Target: a metal-dependent phosphohydrolase from Beijerinckiaceae (the sequence shown may be only one of its domains): MTKRTRRLRGQVNSEIKKKYWIPLEAKHKTGAWEALDAGYTERHRAYHSWQHVAGLFEKLGEFSDLSTRADIIAMSAFWHDVVYRTQNHDGTPRPDYENVRDSAELFRKYTLLNQPDAAAVYDLIMATANHLQARADTQHYAGFAGDLDLFLDLDLSSLASPWEQFVEHFNAIRYEFPGVPGRVLFETDPNS
Starting binder, a 63-residue minibinder: MDEEVEKILREISSKLRKVGVPGYGLRKALREVLEKNGVKNIELVSDKKTVMELVEEHVRKKR

Predicted complex (target, then binder):
Amino acid sequence: MTKRTRRLRGQVNSEIKKKYWIPLEAKHKTGAWEALDAGYTERHRAYHSWQHVAGLFEKLGEFSDLSTRADIIAMSAFWHDVVYRTQNHDGTPRPDYENVRDSAELFRKYTLLNQPDAAAVYDLIMATANHLQARADTQHYAGFAGDLDLFLDLDLSSLASPWEQFVEHFNAIRYEFPGVPGRVLFETDPNS
Amino acid sequence: MDEEVEKILREISSKLRKVGVPGYGLRKALREVLEKNGVKNIELVSDKKTVMELVEEHVRKKR
Repeated sequence: MTKRTRRLRGQVNSEIKKKYWIPLEAKHKTGAWEALDAGYTERHRAYHSWQHVAGLFEKLGEFSDLSTRADIIAMSAFWHDVVYRTQNHDGTPRPDYENVRDSAELFRKYTLLNQPDAAAVYDLIMATANHLQARADTQHYAGFAGDLDLFLDLDLSSLASPWEQFVEHFNAIRYEFPGVPGRVLFETDPNS
Repeated sequence: MDEEVEKILREISSKLRKVGVPGYGLRKALREVLEKNGVKNIELVSDKKTVMELVEEHVRKKR
């Protein structure tokens, strides 16, 4: 990784904090940003990093006129992948549902939102476990079902990427989940 | 990338790009492409990763 690339990655989280987190900061207990940053800067996160979250905020800004509560969607975007592991400690595959649940619980630990708003964010995060089946069982506010549809579409919008970018995302995701060899395997000579 | 996997993922990319606007049926288009191709367990879709996993498993099981 070049010196310029390392600086740009550091700029991504600083820009996200300044532009999108600061307006939401008062709605969280002390330590919330540090918990988010620790999650989204983990070394295994080639796709599910601050760059993914930044992409969501770019799209939310582009399509915010479709939202009722952009603040609820923004908070859900921050927390929804904060816990992300593809393997258990023993190396076996980890179900995505556990990441979603643990992320929603971490949000709940840190939030200072009132009950209806906290429940709305929690439910948006939990909905990411079942994108195609998710429904707004509880209308936390008028327009919640529309916000759920928008958030879930934003989270999957990288599937609409131009093919070359799609392939870059595919390779990054493959790096994150079990059985994908790191750089070391490409240095091994099987035919020596 | 496996050629059969690439074919399905290209169809997803193309069809979803034509929808273009989040909240106006992007997930419906995704469901339709997955169902058209016979991909199973689509209730488990939790993000782009699981879409890729389900497509890869589908292709593997056909072989």

Structures and outcomes alike are computed here, not measured, and any of them could be mistaken.

## Round 1

What happens if the starting design takes three substitutions, E6K and L9M in helix 1 and R31Y in helix 2?

Prediction: the trio ranks lower than the starting design, which remains the running best. Both E6 and K6 rest against the target's W163. L9 touches W163, F166 and F170, while M9 loses F170. R31 hydrogen-bonds to the backbone of the target's L132 and lies against that residue; Y31 keeps only the second contact. These small losses may add up, but the round can't separate them.

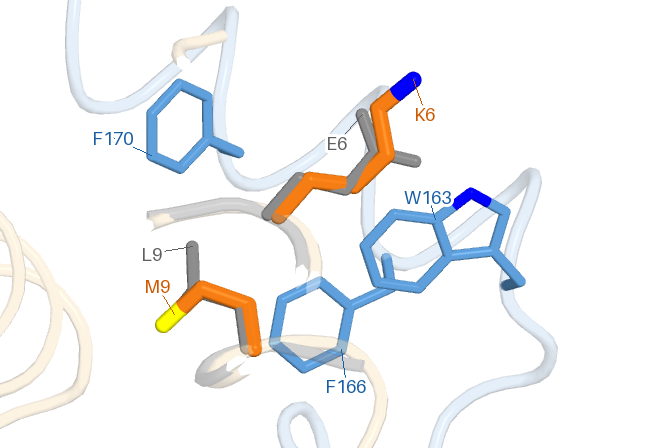
The binder substitutions L9M and E6K, with old side chains in gray, new ones in orange, and the target's W163, F166 and F170 in blue. Throughout, dashed lines are the polar contacts of just the one model drawn; the text counts only contacts that most of the models share.

## Round 2

Suppose the starting design instead receives L9Y and S13L in helix 1, plus R27W at the start of helix 2. How does it fare?

Prediction: this version is expected to hurt binding badly, and nothing is carried forward. Y9 keeps all three of L9's aromatic neighbors. L13 gives up S13's hydrogen bond to the backbone of the target's S161 but gains contact with W163. The broadest change is at R27, which forms salt bridges with the target's D149 and D153 and hydrogen-bonds to the backbone of H131. W27 has none of these and touches L132 and R135 instead. A likely cost is that tryptophan has no positive charge to offer the two acids.

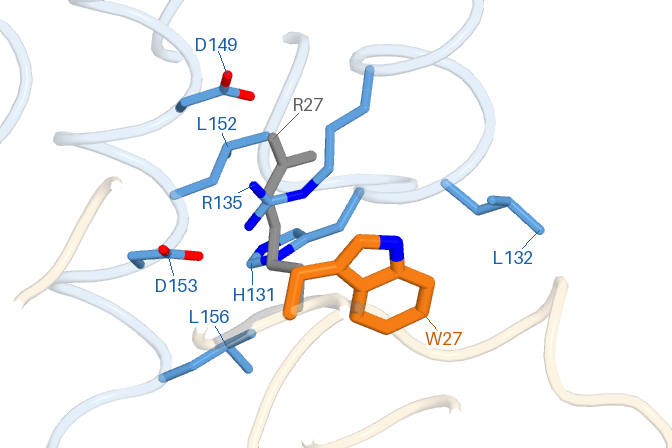
The binder substitution R27W, shown with target residues including H131, L132, R135, D149 and D153.

## Round 3

The starting design is tried with M1F at the chain's first residue, L34V in helix 2 and K48Y in helix 3. Does it gain or lose?

Prediction: it is far inferior by the score, so the starting design still leads. The contacts don't explain this well. F1 meets the target's W163 and F170 just as M1 does. V34 loses only a slight touch on L132. Y48 keeps K48's neighbors and its hydrogen bonds to H169 and the backbone of S158, and even adds contacts with Y47 and the backbone of L159. Elsewhere, I12 loses L159, a modest change beside so large a drop.

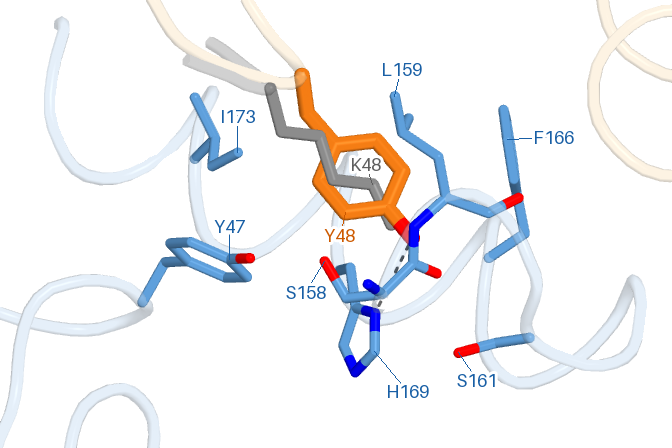
The binder substitution K48Y among the target's Y47, S158, L159, F166, H169 and I173.

## Round 4

Now the starting design takes V21K in the loop after helix 1, L26Y at the start of helix 2 and M52I in helix 3. What is the result?

Prediction: the three together are predicted to stabilize the complex, and all are carried forward as the new running best. K21 still lies against the target's F63, as V21 does. Y26 keeps L26's contacts with D153 and S157, and its backbone now hydrogen-bonds to D153. I52 holds on to F170 but loses I173. Nearby, G25 gains a backbone hydrogen bond to D153, and R27 gains one from its side chain to the backbone of A134. These added polar links may contribute, though no single substitution can take the credit.

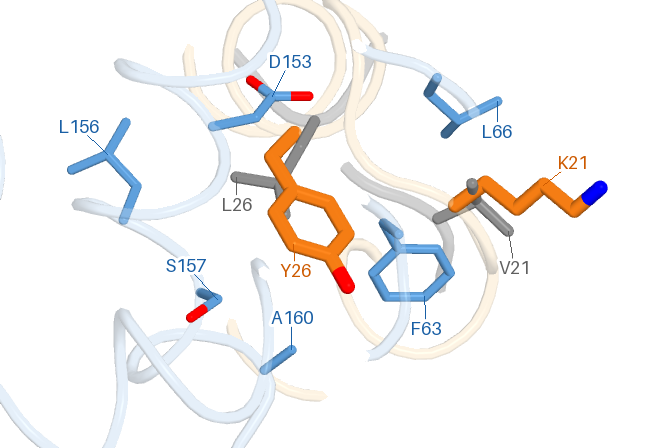
The binder substitutions L26Y and V21K beside target residues including F63, L66, D153 and S157.

## Round 5

To the running best, add R17I in helix 1, Y24G in the loop before helix 2 and E53L in helix 3. Where does it rank?

Prediction: it ranks higher, and all three substitutions join the running best. I17 gives up R17's hydrogen bond to the backbone of the target's S161 but still rests on A160. G24 loses Y24's contact with D149 while keeping the backbone hydrogen bond to D153. At position 53, glutamate has no lasting contact with the target, whereas leucine reaches F177. Pairing a greasy side chain with that aromatic ring is a plausible source of gain, but the three changes are not tested apart.

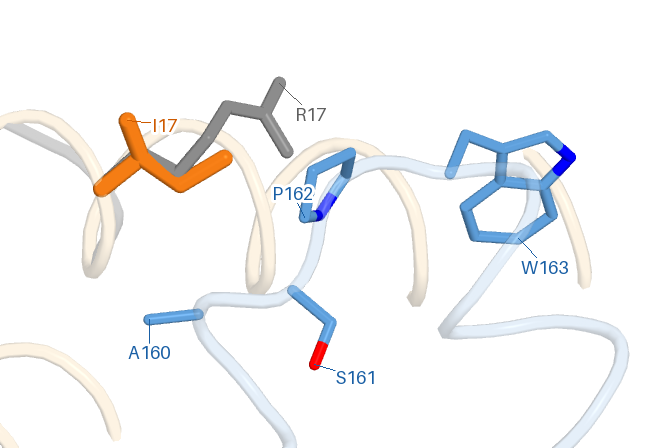
The binder substitution R17I near the target's A160, S161, P162 and W163.

## Round 6

What if the running best takes V45A and S46Q in the loop before helix 3, and K49R within that helix?

Prediction: the change is expected to hurt, and the running best stands. A45 still touches the target's L132, but the hydrogen bond between V45's backbone and that of H131 is gone. S46 hydrogen-bonds to D96; Q46 bonds to the backbone of A129 instead. R49 preserves K49's salt bridge with D96 and its hydrogen bond to Y84, and adds contact with T86. Since the positive charge survives at 49, the lost polar links at 45 and 46 are the likelier trouble.

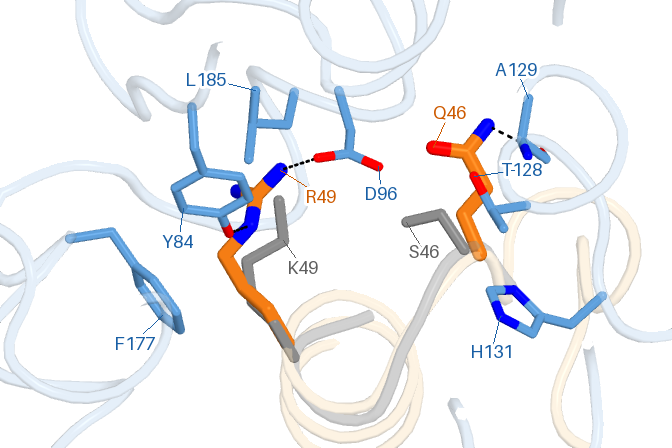
The binder substitutions K49R and S46Q around target residues including Y84, D96, A129 and F177.

## Round 7

Three greasy residues of the running best are exchanged for other greasy ones: I12W in helix 1, L30V in helix 2 and I42V in the loop that follows. What does that do?

Prediction: the complex is predicted to be strongly destabilized, and none of the three is kept. W12 retains I12's contact with the target's L159 and adds F166. V30 exchanges L30's contacts with L156 and L159 for one with L132. V42 has only a faint hold on L132, where I42 sits firmly. Valine is the smaller side chain at both 30 and 42, so it probably fills less of the greasy surface.

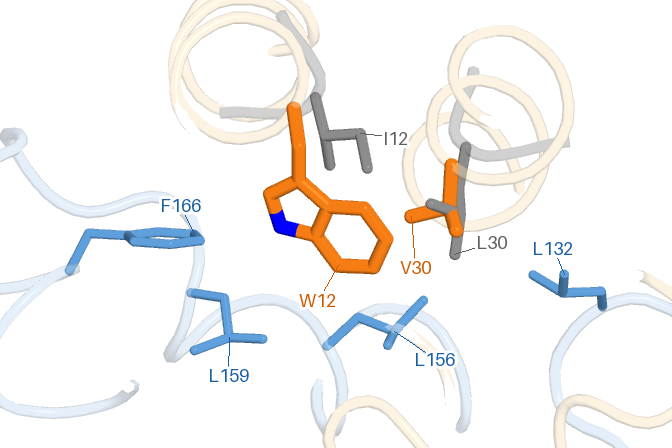
The binder substitutions L30V and I12W with the target's L132, L156, L159 and F166.

## Round 8

The running best is given R27K in helix 2, D47F in the loop before helix 3 and K48Q at the start of that helix. Better or worse?

Prediction: it is inferior by the score, and the running best is unchanged. K27 keeps the salt bridge with the target's D149 but loses R27's hydrogen bonds to the backbones of H131 and A134. F47 drops D47's hydrogen bond to H48 and finds only slight contacts. Q48 gives up K48's wide set of neighbors, including L159, F166 and I173, for a hydrogen bond to D155. Glutamine, shorter and more weakly greasy along its length, probably covers that patch poorly.

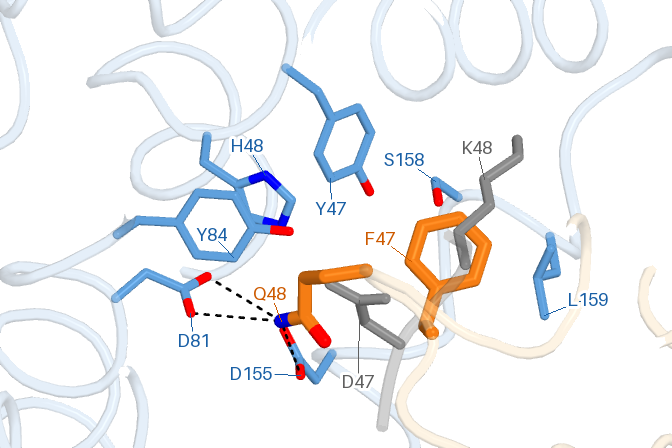
The binder substitutions K48Q and D47F near target residues including Y47, H48, D155 and L159, with the old binder laid onto the new pose.

## Round 9

Try L16M in helix 1, R27Q in helix 2 and V51A in helix 3 on the running best. What follows?

Prediction: this combination ranks lower, and it is set aside. M16 keeps L16's contacts with the target's L159 and A160 and adds L156. Q27 replaces R27's salt bridge with hydrogen bonds to D153 and the backbone of D149, but loses those to the backbones of H131 and A134. V51 touches L159; A51 has no lasting contact. Alanine's small side chain probably leaves L159 less well covered, though the change at 27 may matter as much.

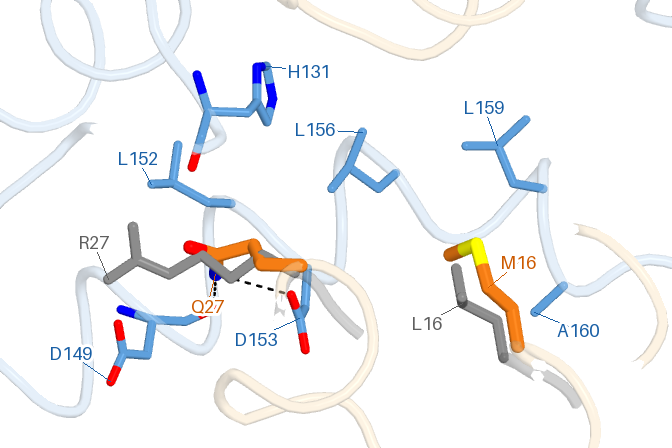
The binder substitutions R27Q and L16M beside target residues including H131, D149, D153, L156 and L159.

## Round 10

The running best takes M1R at its first residue, P22N in the loop after helix 1 and R27V in helix 2. How does it compare?

Prediction: it is expected to hurt a great deal, so no change is adopted. R1 loses M1's contacts with the target's W163 and F170. N22 loses everything P22 touches: F63, L150, D153 and L154. V27 keeps its backbone hydrogen bond to D153, but not R27's salt bridge with D149 or its side-chain hydrogen bonds. Polar asparagine is probably a poor match for the mostly greasy pocket around P22, but all three sites lose contacts together.

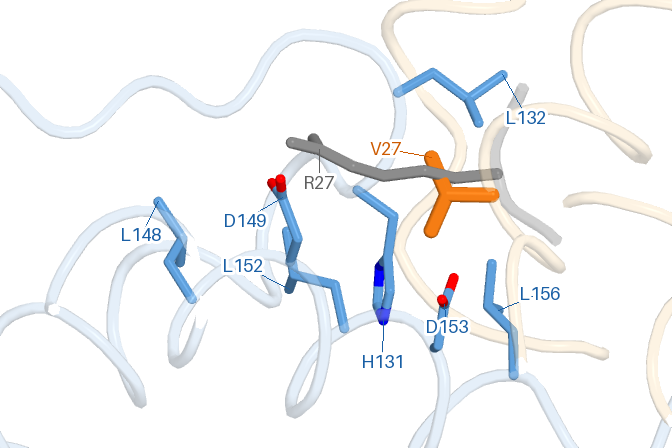
The binder substitution R27V with target residues including H131, L132, D149, L152 and D153.

## Round 11

What if the running best receives S13F in helix 1, L30I in helix 2 and K48M in helix 3?

Prediction: it ranks about level, and the running best keeps its place. F13 loses S13's hydrogen bond to the backbone of the target's S161, as well as F166, but rests on A160 and S161. I30 keeps L156 and L159 and adds L132. M48 holds every neighbor K48 touches while losing its hydrogen bonds to H169 and the backbone of S158. Methionine's long, greasy side chain may make up for those bonds, though changes at the other sites could also balance the result.

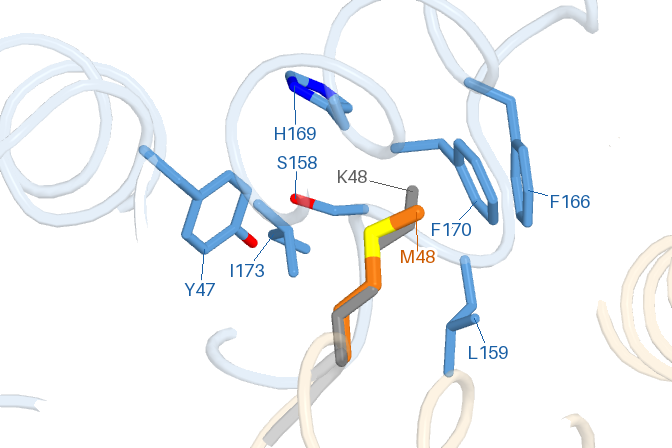
The binder substitution K48M among target residues including Y47, L159, F166, H169 and I173.

## Round 12

Next come L16F and I17V in helix 1 with R31Y in helix 2, all placed on the running best. Is there a difference?

Prediction: almost none; the two designs come out roughly equal by the score, and the running best is retained. F16 keeps L16's contacts with the target's L159 and A160 and adds L156. V17 has a weaker hold on A160 than I17. Y31 still lies against L132 but loses R31's hydrogen bond to its backbone. The larger greasy side chain at 16 may offset the small losses at 17 and 31.

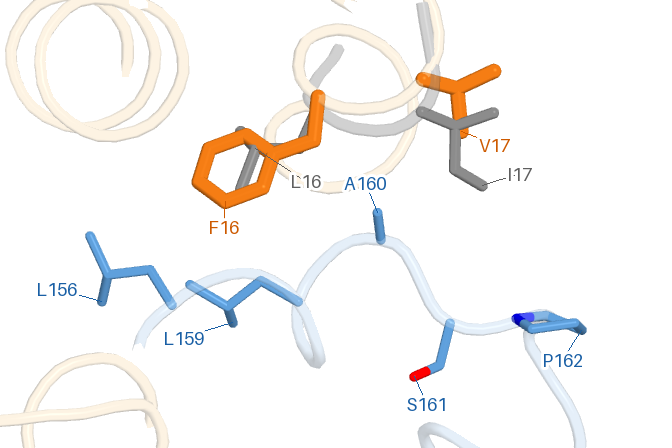
The binder substitutions L16F and I17V near the target's L156, L159, A160, S161 and P162.

## Round 13

Consider M1R at the first residue, G23H in the loop before helix 2 and E56I in helix 3. What do they do to the running best?

Prediction: they are predicted to destabilize the complex, and none is carried forward. R1 again has no lasting contact, where M1 meets the target's W163 and F170. H23 keeps G23's backbone hydrogen bond to D153 and adds L66. I56 only grazes F170 and R174, whereas E56 forms a salt bridge with R174. Isoleucine has no charge to pair with that arginine, a probable part of the cost alongside the loss at position 1.

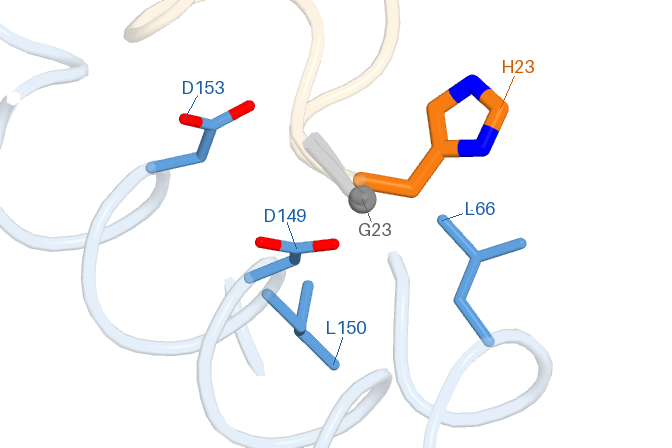
The binder substitution G23H with the target's L66, D149, L150 and D153.

## Round 14

Now the running best is changed by L9F in helix 1, Y26I in helix 2 and L44P in the loop before helix 3. What is the outcome?

Prediction: it ranks lower, and the running best holds. The substituted sites offer little explanation. F9 touches the target's W163, F166 and F170, exactly as L9 does. I26 keeps Y26's contacts with D153 and S157 and the backbone hydrogen bond to D153. P44, like L44, has only slight contact. Losses appear elsewhere: I12 no longer touches L159, and S46's backbone no longer bonds to H131. They may contribute, but which substitution causes them is unclear.

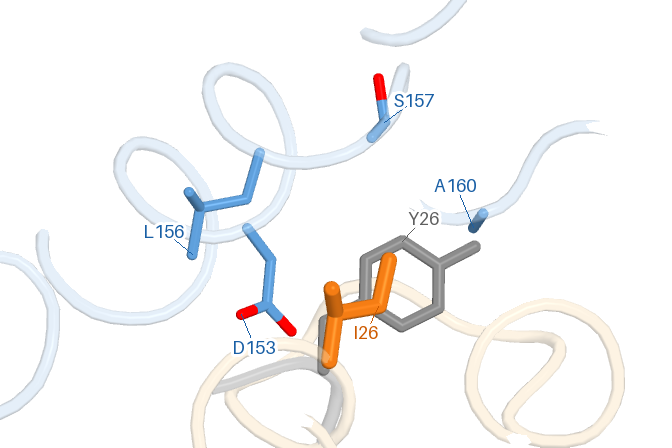
The binder substitution Y26I beside the target's D153, L156, S157 and A160.

## Round 15

The running best is offered R10M in helix 1, G20I in the loop after it and K49N in helix 3. Does it benefit?

Prediction: no, the trio is expected to hurt, and it is not kept. M10 rests on the target's W163 as R10 does, and I20 has the same slight contact with F63 as G20. The clear difference is at 49. N49 still touches I173 and F177, but K49's salt bridge with D96 and hydrogen bond to Y84 are gone. Asparagine lacks the positive charge that suits D96, which is the likeliest reason the contacts offer.

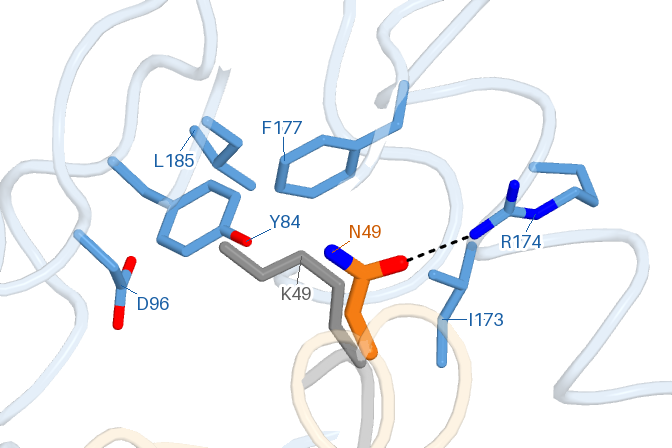
The binder substitution K49N near target residues including Y84, D96, I173 and F177.

## Round 16

Finally, I17E and K18A in helix 1 are combined with R27H in helix 2. How does this version of the running best fare?

Prediction: it is inferior by the score, and the running best is unchanged. E17 only grazes the target's A160, where I17 rests firmly. Position 18 has no lasting contact before or after. H27 hydrogen-bonds to D153 and touches D149, but loses R27's salt bridge with D149 and its hydrogen bonds to the backbones of H131 and A134. Charged glutamate is probably a poor match for greasy A160, and the loss at 27 may add to the cost.

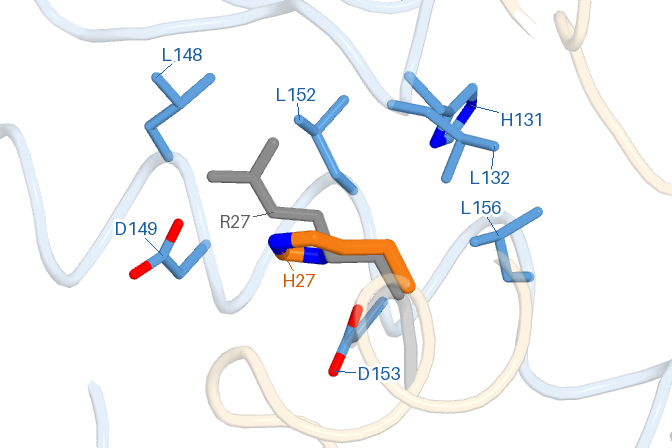
The binder substitution R27H with target residues including H131, L132, D149, L152 and D153.

## The overall best

The design reached in round 5 remains the best, and ranks far higher than the start. It carries V21K, L26Y, M52I, R17I, Y24G and E53L: MDEEVEKILREISSKLIKVGKPGGGYRKALREVLEKNGVKNIELVSDKKTVILLVEEHVRKKR

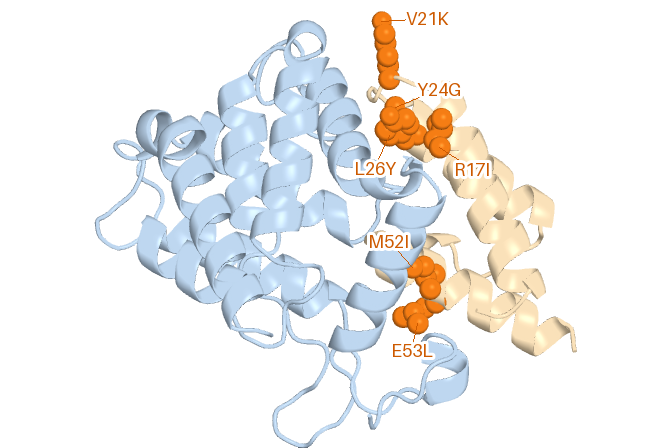
The whole final complex, with the target in pale blue, the binder in pale orange, and side chains that differ from the start as orange spheres.

## What this target wants from a binder

The predictions favor a greasy face on helix 1. M1 and L9 meet W163 and F170, while I12 and L16 cover L159. Size alone doesn't settle the choice: phenylalanine at 16 appears in a level round, methionine there in a losing one. At 17, isoleucine belongs to a winning trio, valine to a level one and glutamate to a losing one, so a greasy residue looks safest.

At 27, arginine is the side chain to keep. Tryptophan, lysine, glutamine, valine and histidine all appear in losing rounds, and all lose its hydrogen bond to the backbone of H131. Each came with other substitutions, so the evidence is consistent but not isolated. At 49, a positive charge suits D96, although arginine there also sits in a losing round. E56 suits R174.

Leucine or isoleucine seems to suit position 30, and valine may be too small. Position 48 seems to want broad contact: methionine keeps it in a level round and glutamine loses it in a losing one. Tyrosine keeps it too, yet falls in a far worse round, so contact alone is no guarantee.

The predictions advise against polar residues at 22, arginine at 1, and giving up the charge pairs with D96, D149 and R174.